Scientist: The target is a DUF4468 domain-containing protein from Flavobacterium.

Target sequence: MKHLFTLLLFTVFFNSFSQSTKFEFTKDGFTDFLVTEIPDLKATEIYTKTLNWIKENYNNPDEVIKMTIVNEKIRINGYSKSYTCANSMGVKVCSDANYIIEISFKDNKYKIDPIELSSLNPDNPTVKSNFDFNNTEIYFDKKGELKKFTKDFPKDVEFLFNGINESLKNYILGLNKDVENDW

Starting minibinder: MAQRRRRRRSRSRNERSLLQQLEFFIQFFQEAVSRSGHGSREERREFIEEFLPFMYDLYRFLRRRGNDRLAERLLRAIREFEQRFLQPPR

This is the structural model for those sequences.
Amino acid sequence: MKHLFTLLLFTVFFNSFSQSTKFEFTKDGFTDFLVTEIPDLKATEIYTKTLNWIKENYNNPDEVIKMTIVNEKIRINGYSKSYTCANSMGVKVCSDANYIIEISFKDNKYKIDPIELSSLNPDNPTVKSNFDFNNTEIYFDKKGELKKFTKDFPKDVEFLFNGINESLKNYILGLNKDVENDW
Amino acid sequence: MAQRRRRRRSRSRNERSLLQQLEFFIQFFQEAVSRSGHGSREERREFIEEFLPFMYDLYRFLRRRGNDRLAERLLRAIREFEQRFLQPPR
């Protein structure tokens, strides 16, 4: 009887532990990658839907796609205007993002991996800076609390990459239902 | 699902990446100075009480790491901010 209760508790605990849904930026760094479950789709179908998503959501898909391994991987180089802004001393200053992500495919899932983020000033585009997501001393104190002056930057990075993933996820899930119903 | 943190690289590469992030913030603040007018009394108080201590902490961090080039650039930016915000408006 004691072993039966222990087994049931263990099973429930594992099921709860398997859920992971968002990129997070903390004092210990930024989330490495997300894996999103896509029930009932093969890698070939998820790959094809992802190519179509790129064509619909990026102005110049041929420039954005930097590498493909058919049905296995897509690397894209994207641009986001004013992804982070700060108000300081009466002035709003914004930076654009140049980012590289890799999307990998297996049956019933995809992985999204932000491998590079660069910030640049659109008024002086020769000035740009690559970020290491694991160097966090600028943004967090030793307790892991956000420093006041830079408090918006970690949230803006989360918003950028979580927005990309939610857009892709919704496209794959929503468009697949529409296609099946149209037959 | 992986929400694990990225493995840290060697100290010299991590330090180089941190210095790149600091260089971005120096340029960001120099842009703010070049575009700013004089702030309100409340904004000047916030500048003195929060911004300057933060920037001097970064300066001391860079000096402890031996990056005198970037520390000098940061100190110049701090001086520009001080001149802009500690002088009375015309």
């Amino acid at each position: 009887m004691k072993h039966l209760f222990t087994l049931l508790l263990f099973t429930v605990f594992f099921n709860s532990f398997s859920q992971s849904t968002k990129f997070e930026f903390t004092k210990d760094g930024f989330t490495d990658f997300l894996v999103t479950e896509i029930p009932d789709l093969k890698a070939t179908e998820i790959y094809t839907k992802t190519l179509n998503w790129i064509k619909e959501n990026y102005n110049n898909p041929d420039e954005v796609i930097k590498m493909t391994i058919v049905n296995e991987k897509i690397r894209i180089n994207g641009y986001s205007k004013s992804y982070t802004c700060a108000n300081s001393m009466g002035v709003k200053v914004c930076s654009d993002a140049n980012y590289i992500i890799e999307i990998s495919f297996k049956d019933n899932k995809y992985k999204i991996d932000p491998i590079e983020l660069s910030s640049l000033n659109p008024d002086n585009p020769t000035v740009k800076s690559n970020f290491d997501f694991n160097n966090t001393e600028i943004y967090f104190d030793k307790k892991g609390e956000l420093k006041k002056f830079t408090k918006d930057f970690p949230k803006d990075v989360e918003f950028l990459f979580n927005g990309i993933n939610e857009s892709l996820k919704n496209y794959i899930l929503g468009l697949n239902k529409d296609v099946e119903n149209d037959w | 699902m992986a929400q694990r943190r990225r493995r840290r690289r060697s100290r010299s590469r991590n330090e180089r990446s941190l210095l790149q992030q600091l260089e971005f913030f120096i340029q960001f603040f120099q842009e703010a100075v070049s575009r700013s007018g004089h702030g309100s009394r409340e904004e000047r108080r916030e500048f003195i009480e929060e911004f300057l201590p933060f920037m001097y902490d970064l300066y001391r961090f860079l000096r402890r790491r031996g990056n005198d080039r970037l520390a000098e650039r940061l100190l110049r930016a701090i001086r520009e901010f001080e001149q802009r915000f500690l002088q009375p408006p015309r």

Colleague: Every structure and binding outcome here is a computer prediction, not a measurement.

Scientist: The first round changes the binder's Glu43 to Asp. What happens?

Colleague: Computed binding is about the same. Glu43, in the binder's second helix, rests against the target's Met89, and so does Asp. Shortening the side chain keeps both the charge and the contact. The starting design remains the parent, the best so far, on which the next mutation is made.

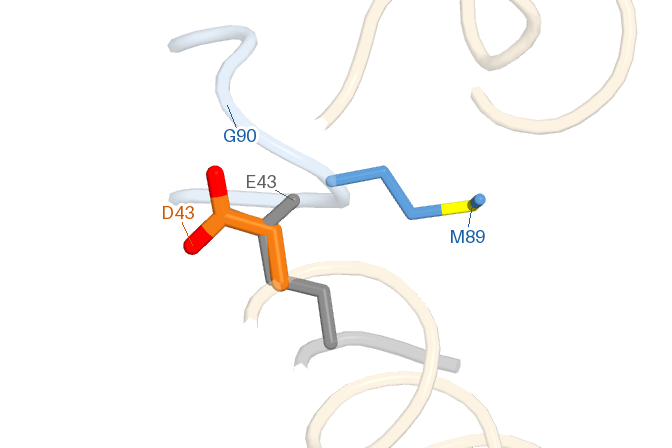
Glu43 to Asp beside the target's Met89 and Gly90, with the old side chain gray, the new one orange and target residues blue. Each close-up shows one of several predicted models, with close polar atoms joined by dashes; a bond that most other predictions lack is treated as absent in the text.

Scientist: What about Gln21 to Ala together with Phe24 to Ala, in the first helix?

Colleague: The pair is predicted to weaken binding. Gln21 lies against the target's Phe131 and Ile138, and hydrogen bonds to its Tyr139 and the backbone of Asp132 and Asn135. Phe24 covers the target's Ser95, Ser119, Ser129 and Phe131. With both cut to methyl groups, the model finds no reliable placement for the binder. Lost packing is a plausible cause, but we can't apportion it between them. The parent stays.

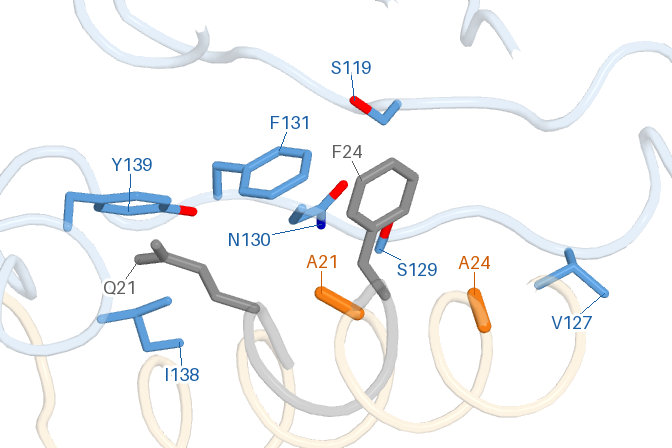
Gln21 to Ala and Phe24 to Ala, with target residues including Ser119, Ser129, Phe131, Ile138 and Tyr139.

Scientist: And Gly39 to Ala, in the loop after that helix?

Colleague: Computed binding goes up. Glycine makes no lasting contact, whereas alanine's methyl meets the target's Met89. Elsewhere, the binder's Phe25 reaches the target's Phe153. A little more nonpolar surface against methionine probably helps, and alanine may also steady the loop. This becomes the parent.

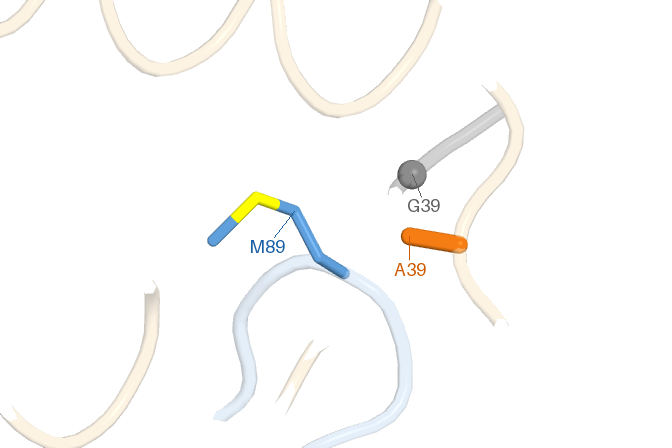
Gly39 to Ala next to the target's Met89.

Scientist: How does Arg13 to His fare?

Colleague: It makes no real difference to predicted binding. This first-helix arginine only grazes the target's Glu116, and histidine only grazes its Asp132. Neither is much engaged here, so we keep Arg13.

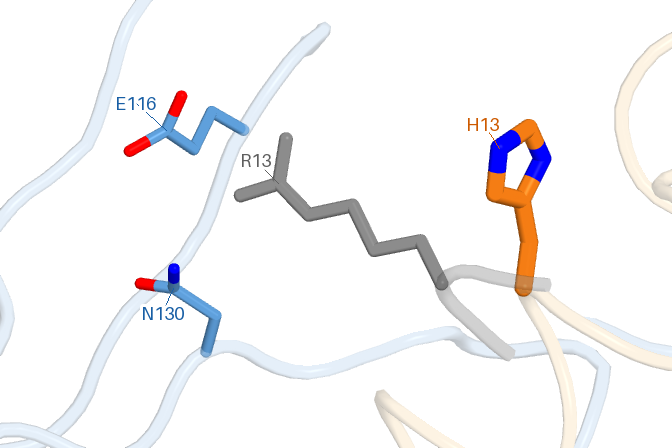
Arg13 to His, with the target's Glu116 and Asn130.

Scientist: Further along that helix, Leu18 to Phe?

Colleague: That design is more likely to bind, by the model. Both side chains sit against the target's Asn135 and Ile138. The broader ring may cover them better, though the contacts don't settle it: the binder's Gln3 picks up the target's Thr31, while its Leu22 and Phe47 lose touch with the target's Ile138 and Phe149, respectively. Phe18 is carried forward.

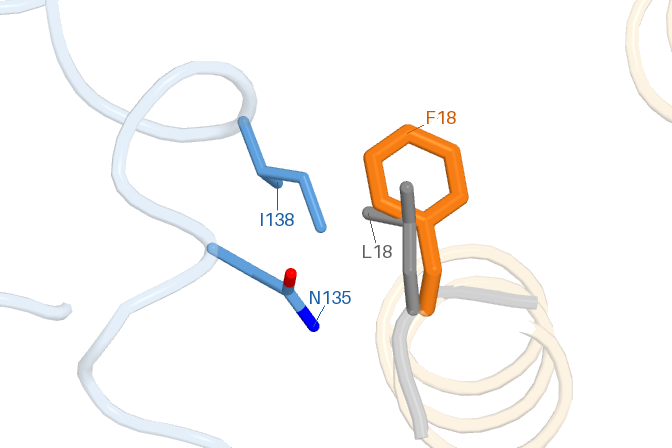
Leu18 to Phe against the target's Asn135 and Ile138.

Scientist: Suppose we combine Asn14 to Arg, Gln27 to Glu and Glu31 to Gln.

Colleague: Together they are predicted to strengthen binding. All are in the first helix. Asn14 only brushes the target, but arginine lies along its Asp132 and Asn134, with a backbone hydrogen bond to Asn135. Gln27 skims the target's Val127, while glutamate settles against it and hydrogen bonds to Asn124. Gln31 keeps the old contacts with the target's Val93 and Asn121, but no longer puts a negative charge near its Asp123. Relieving that repulsion could help, though no single mutation can take the credit. All three enter the parent.

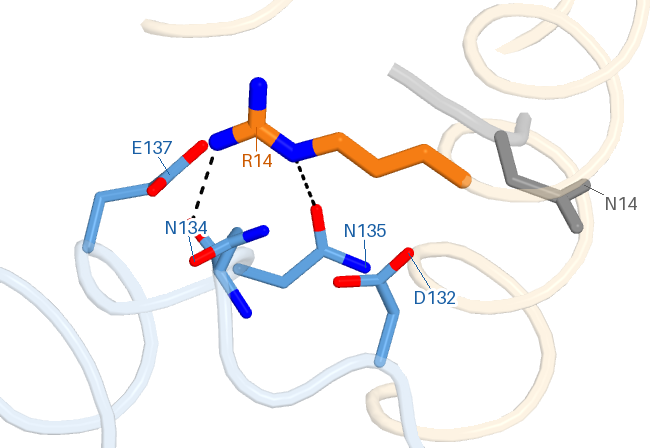
Asn14 to Arg, with the target's Asp132, Asn134, Asn135 and Glu137.

Scientist: Then Glu27 to Gln, along with Glu50 to Tyr?

Colleague: Computed binding falls sharply, and the complex has no dependable modelled arrangement. In the parent, Glu27 touches the target's Asn124 and Val127, while Glu50, in the second helix, forms a salt bridge with its Lys148 and leans on Phe149. Tyrosine can't supply that charge pairing. Since earlier parents manage with Gln27, I suspect position 50 more, but this round doesn't isolate it. Both glutamates stay.

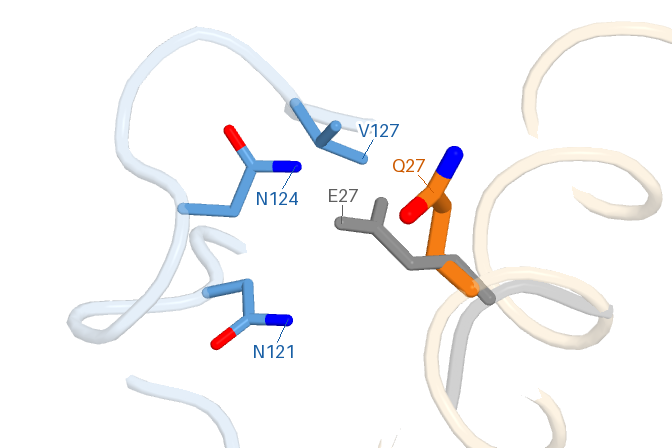
Glu27 to Gln near the target's Asn121, Asn124 and Val127.

Scientist: What do Ser17 to Phe and Ala32 to Ile do?

Colleague: They raise computed binding. Ser17 hydrogen bonds to the backbone of the target's Asn130 and Asp132; phenylalanine gives up those bonds and spreads over Asn130, Phe131 and Asp132. At the far end of the first helix, Ala32 hardly reaches the target, whereas isoleucine nestles against its Ala86, Ser88, Val91 and Val93. Both appear to bury more surface, although their separate effects are unknown. The pair is kept.

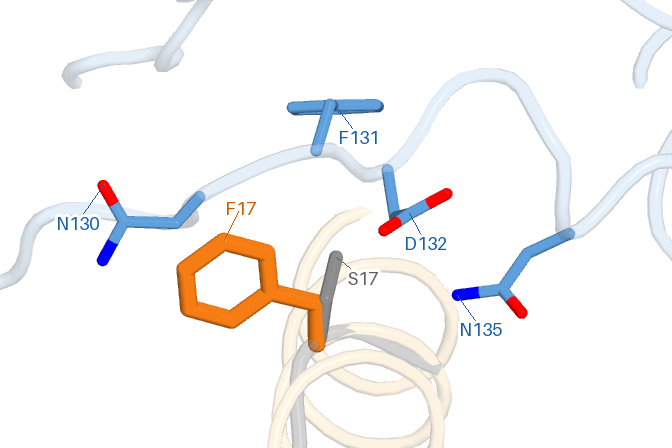
Ser17 to Phe, with the target's Asn130, Phe131, Asp132 and Asn135.

Scientist: In the same helix, how about Leu22 to Val and Phe28 to Leu?

Colleague: By the model, this version is more likely to bind. Val22 keeps leucine's contact with the target's Ile138. Phe28 spans the target's strands at Thr84 to Ala86 and Val93 to Ser95, while Leu28 retains only Val93. The contacts don't explain the gain. Perhaps smaller side chains let the helix seat more comfortably beside the bulkier Ile32. Both go into the parent.

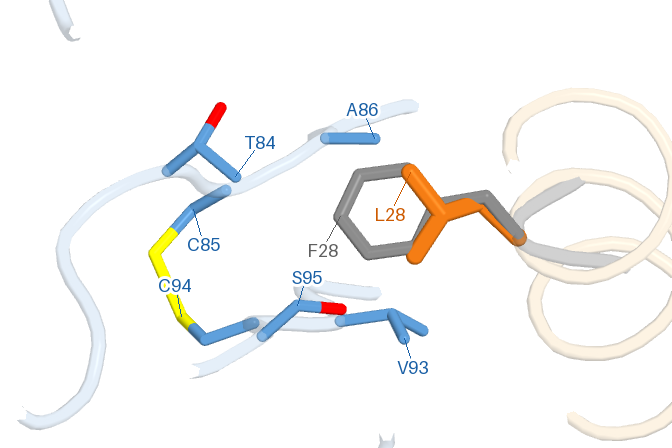
Phe28 to Leu over the target's Thr84, Cys85, Ala86, Val93, Cys94 and Ser95.

Scientist: And Phe54 to Tyr, in the second helix?

Colleague: That is predicted to weaken binding greatly. Phe54 sits against the target's Lys147, Phe149 and Thr150. Tyrosine keeps those partners and even adds packing and a hydrogen bond to the backbone of the target's Ile138. Yet the binder's Arg13 loses a salt bridge it has by now formed with the target's Asp132, and its Arg14 and Gln21 lose contacts too. Accommodating the hydroxyl may shift the binder, so a new hydrogen bond need not be a net gain. Phe54 stays.

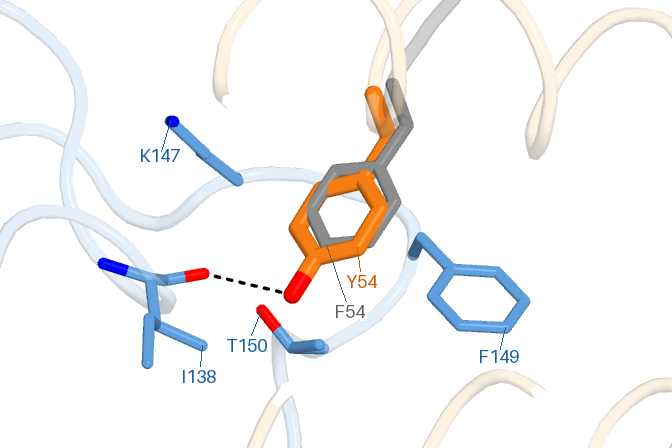
Phe54 to Tyr among the target's Ile138, Lys147, Phe149 and Thr150.

Scientist: What if Gln21 to Ala is paired with Phe61 to Glu?

Colleague: Computed binding hardly moves. Ala21 gives up glutamine's hydrogen bonds and just skims the target's Ser129 and Ile138. In the second helix, Phe61 rests on the target's Glu137, while glutamate finds no stable partner. New contacts from the binder's Phe25 and Leu28 to the target's Phe149 may compensate. So Gln21 looks less essential than its bonds suggest, which casts suspicion on losing Phe24 in the second round, although that parent differs. Neither mutation is kept.

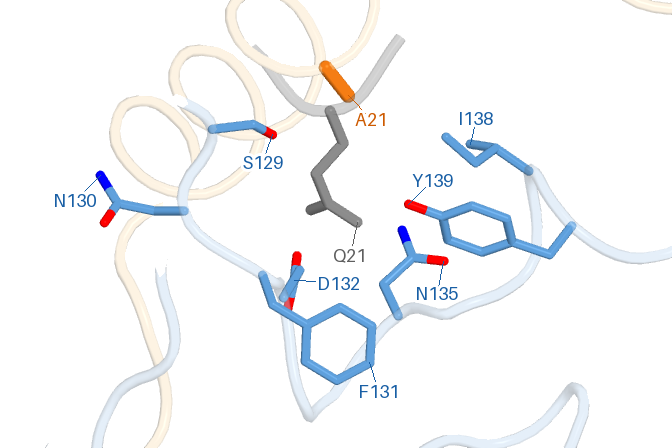
Gln21 to Ala, with target residues including Phe131, Asp132, Asn135, Ile138 and Tyr139.

Scientist: Near the binder's N-terminus, Arg4 to Phe and Arg7 to Ala?

Colleague: Predicted binding is essentially unchanged. Arg4 hydrogen bonds to the backbone of the target's Asp28, and the backbone of Arg7 bonds to the target's Asn134. Neither replacement keeps a steady contact, which suggests these peripheral bonds contribute little. The parent stands.

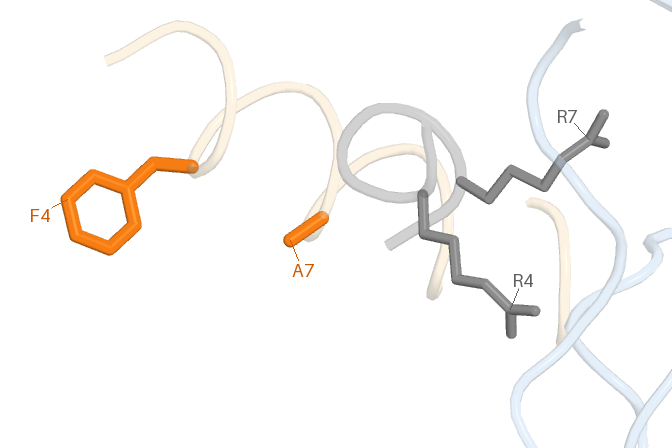
Arg4 to Phe and Arg7 to Ala, with the old binder laid onto the new pose and no target residue near enough to draw.

Scientist: What comes of Phe25 to Asn?

Colleague: The design is far less likely to bind, by the model. From the middle of the first helix, Phe25 fits against the target's Ile138, Tyr139, Thr150 and Phe153. Small, polar asparagine holds on to none of that largely hydrophobic patch, and the binder's Arg13 and Arg14 also lose contacts. The ring seems to be an anchor, and we retain it.

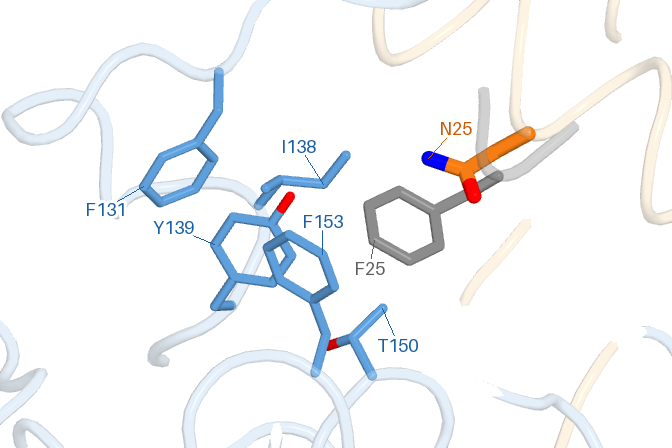
Phe25 to Asn, with the target's Phe131, Ile138, Tyr139, Thr150 and Phe153.

Scientist: How about Arg8 to Leu with Arg14 to Ser?

Colleague: Computed binding stays about level. Arg8 scarcely touches the target's Asn134, and leucine has no regular contact. Ser14 trades arginine's packing for hydrogen bonds to the target's Asp132 and Asn135, keeping the backbone bond to Asn135. A small polar residue apparently serves here too. The parent is unchanged.

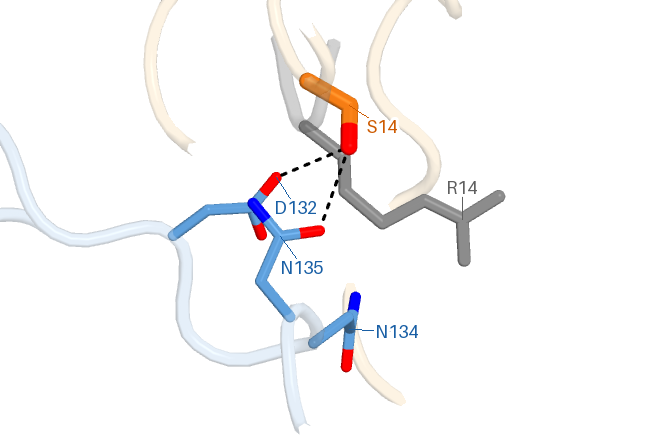
Arg14 to Ser beside the target's Asp132, Asn134 and Asn135.

Scientist: And Gln3 to Arg with Glu50 to Tyr?

Colleague: Computed binding goes down steeply. Gln3, in the binder's N-terminal loop, makes a backbone hydrogen bond with the target's Asp32 and touches its Phe33; arginine keeps neither. Tyr50 lies against the target's Lys148 and Phe149, but the salt bridge is gone. Both designs with Tyr50 fare much worse, which points to that mutation, though it never appears alone. Both mutations are dropped.

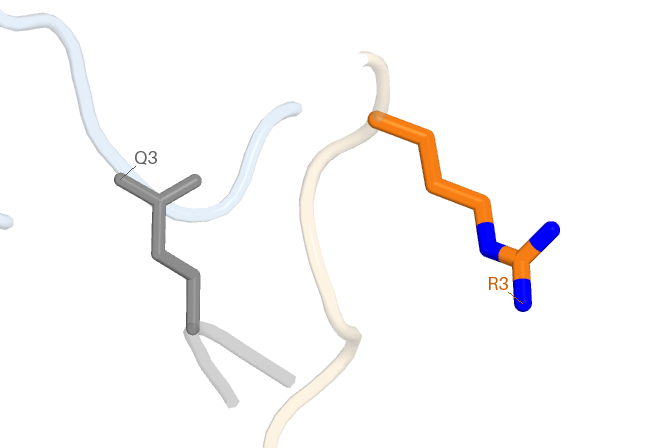
Gln3 to Arg, with the old binder laid onto the new pose and no target residue within drawing range.

Scientist: Which design comes out best overall?

Colleague: The parent from round nine, which is predicted to bind far better than the start, with a confidently modelled interface. It carries Arg14, Phe17, Phe18, Val22, Glu27, Leu28, Gln31, Ile32 and Ala39.

Final sequence: MAQRRRRRRSRSRRERFFLQQVEFFIELFQQIVSRSGHASREERREFIEEFLPFMYDLYRFLRRRGNDRLAERLLRAIREFEQRFLQPPR

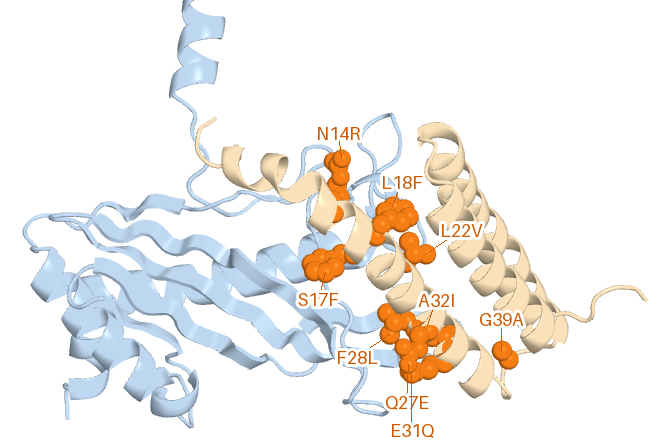
The whole final complex, with the target pale blue, the binder pale orange and side chains that differ from the start as orange spheres.

Scientist: So what does this target want from a binder?

Colleague: The predictions favor a hydrophobic face on the first helix, supported by the second. The clearest needs are Phe25 against the target's Ile138, Tyr139 and Phe153, and Phe54 against its Phe149 and Thr150. Phe18 suits the target's Ile138, and Ala39 its Met89. On evidence from combined mutations, they also favor Phe17 and Phe24 around the target's Phe131, Ile32 and the moderately sized Leu28 at its Val93, Val22 at its Ile138, and Glu50 opposite its Lys148.

They argue against a small polar residue at binder position 25, an added hydroxyl at 54, probably tyrosine at 50, and possibly a negative charge at 31, near the target's Asp123. Binder positions 4, 7, 8, 13, 14 and 43 look tolerant of the substitutions tried, so well-fitted nonpolar packing appears to matter more than extra hydrogen bonds at the rim.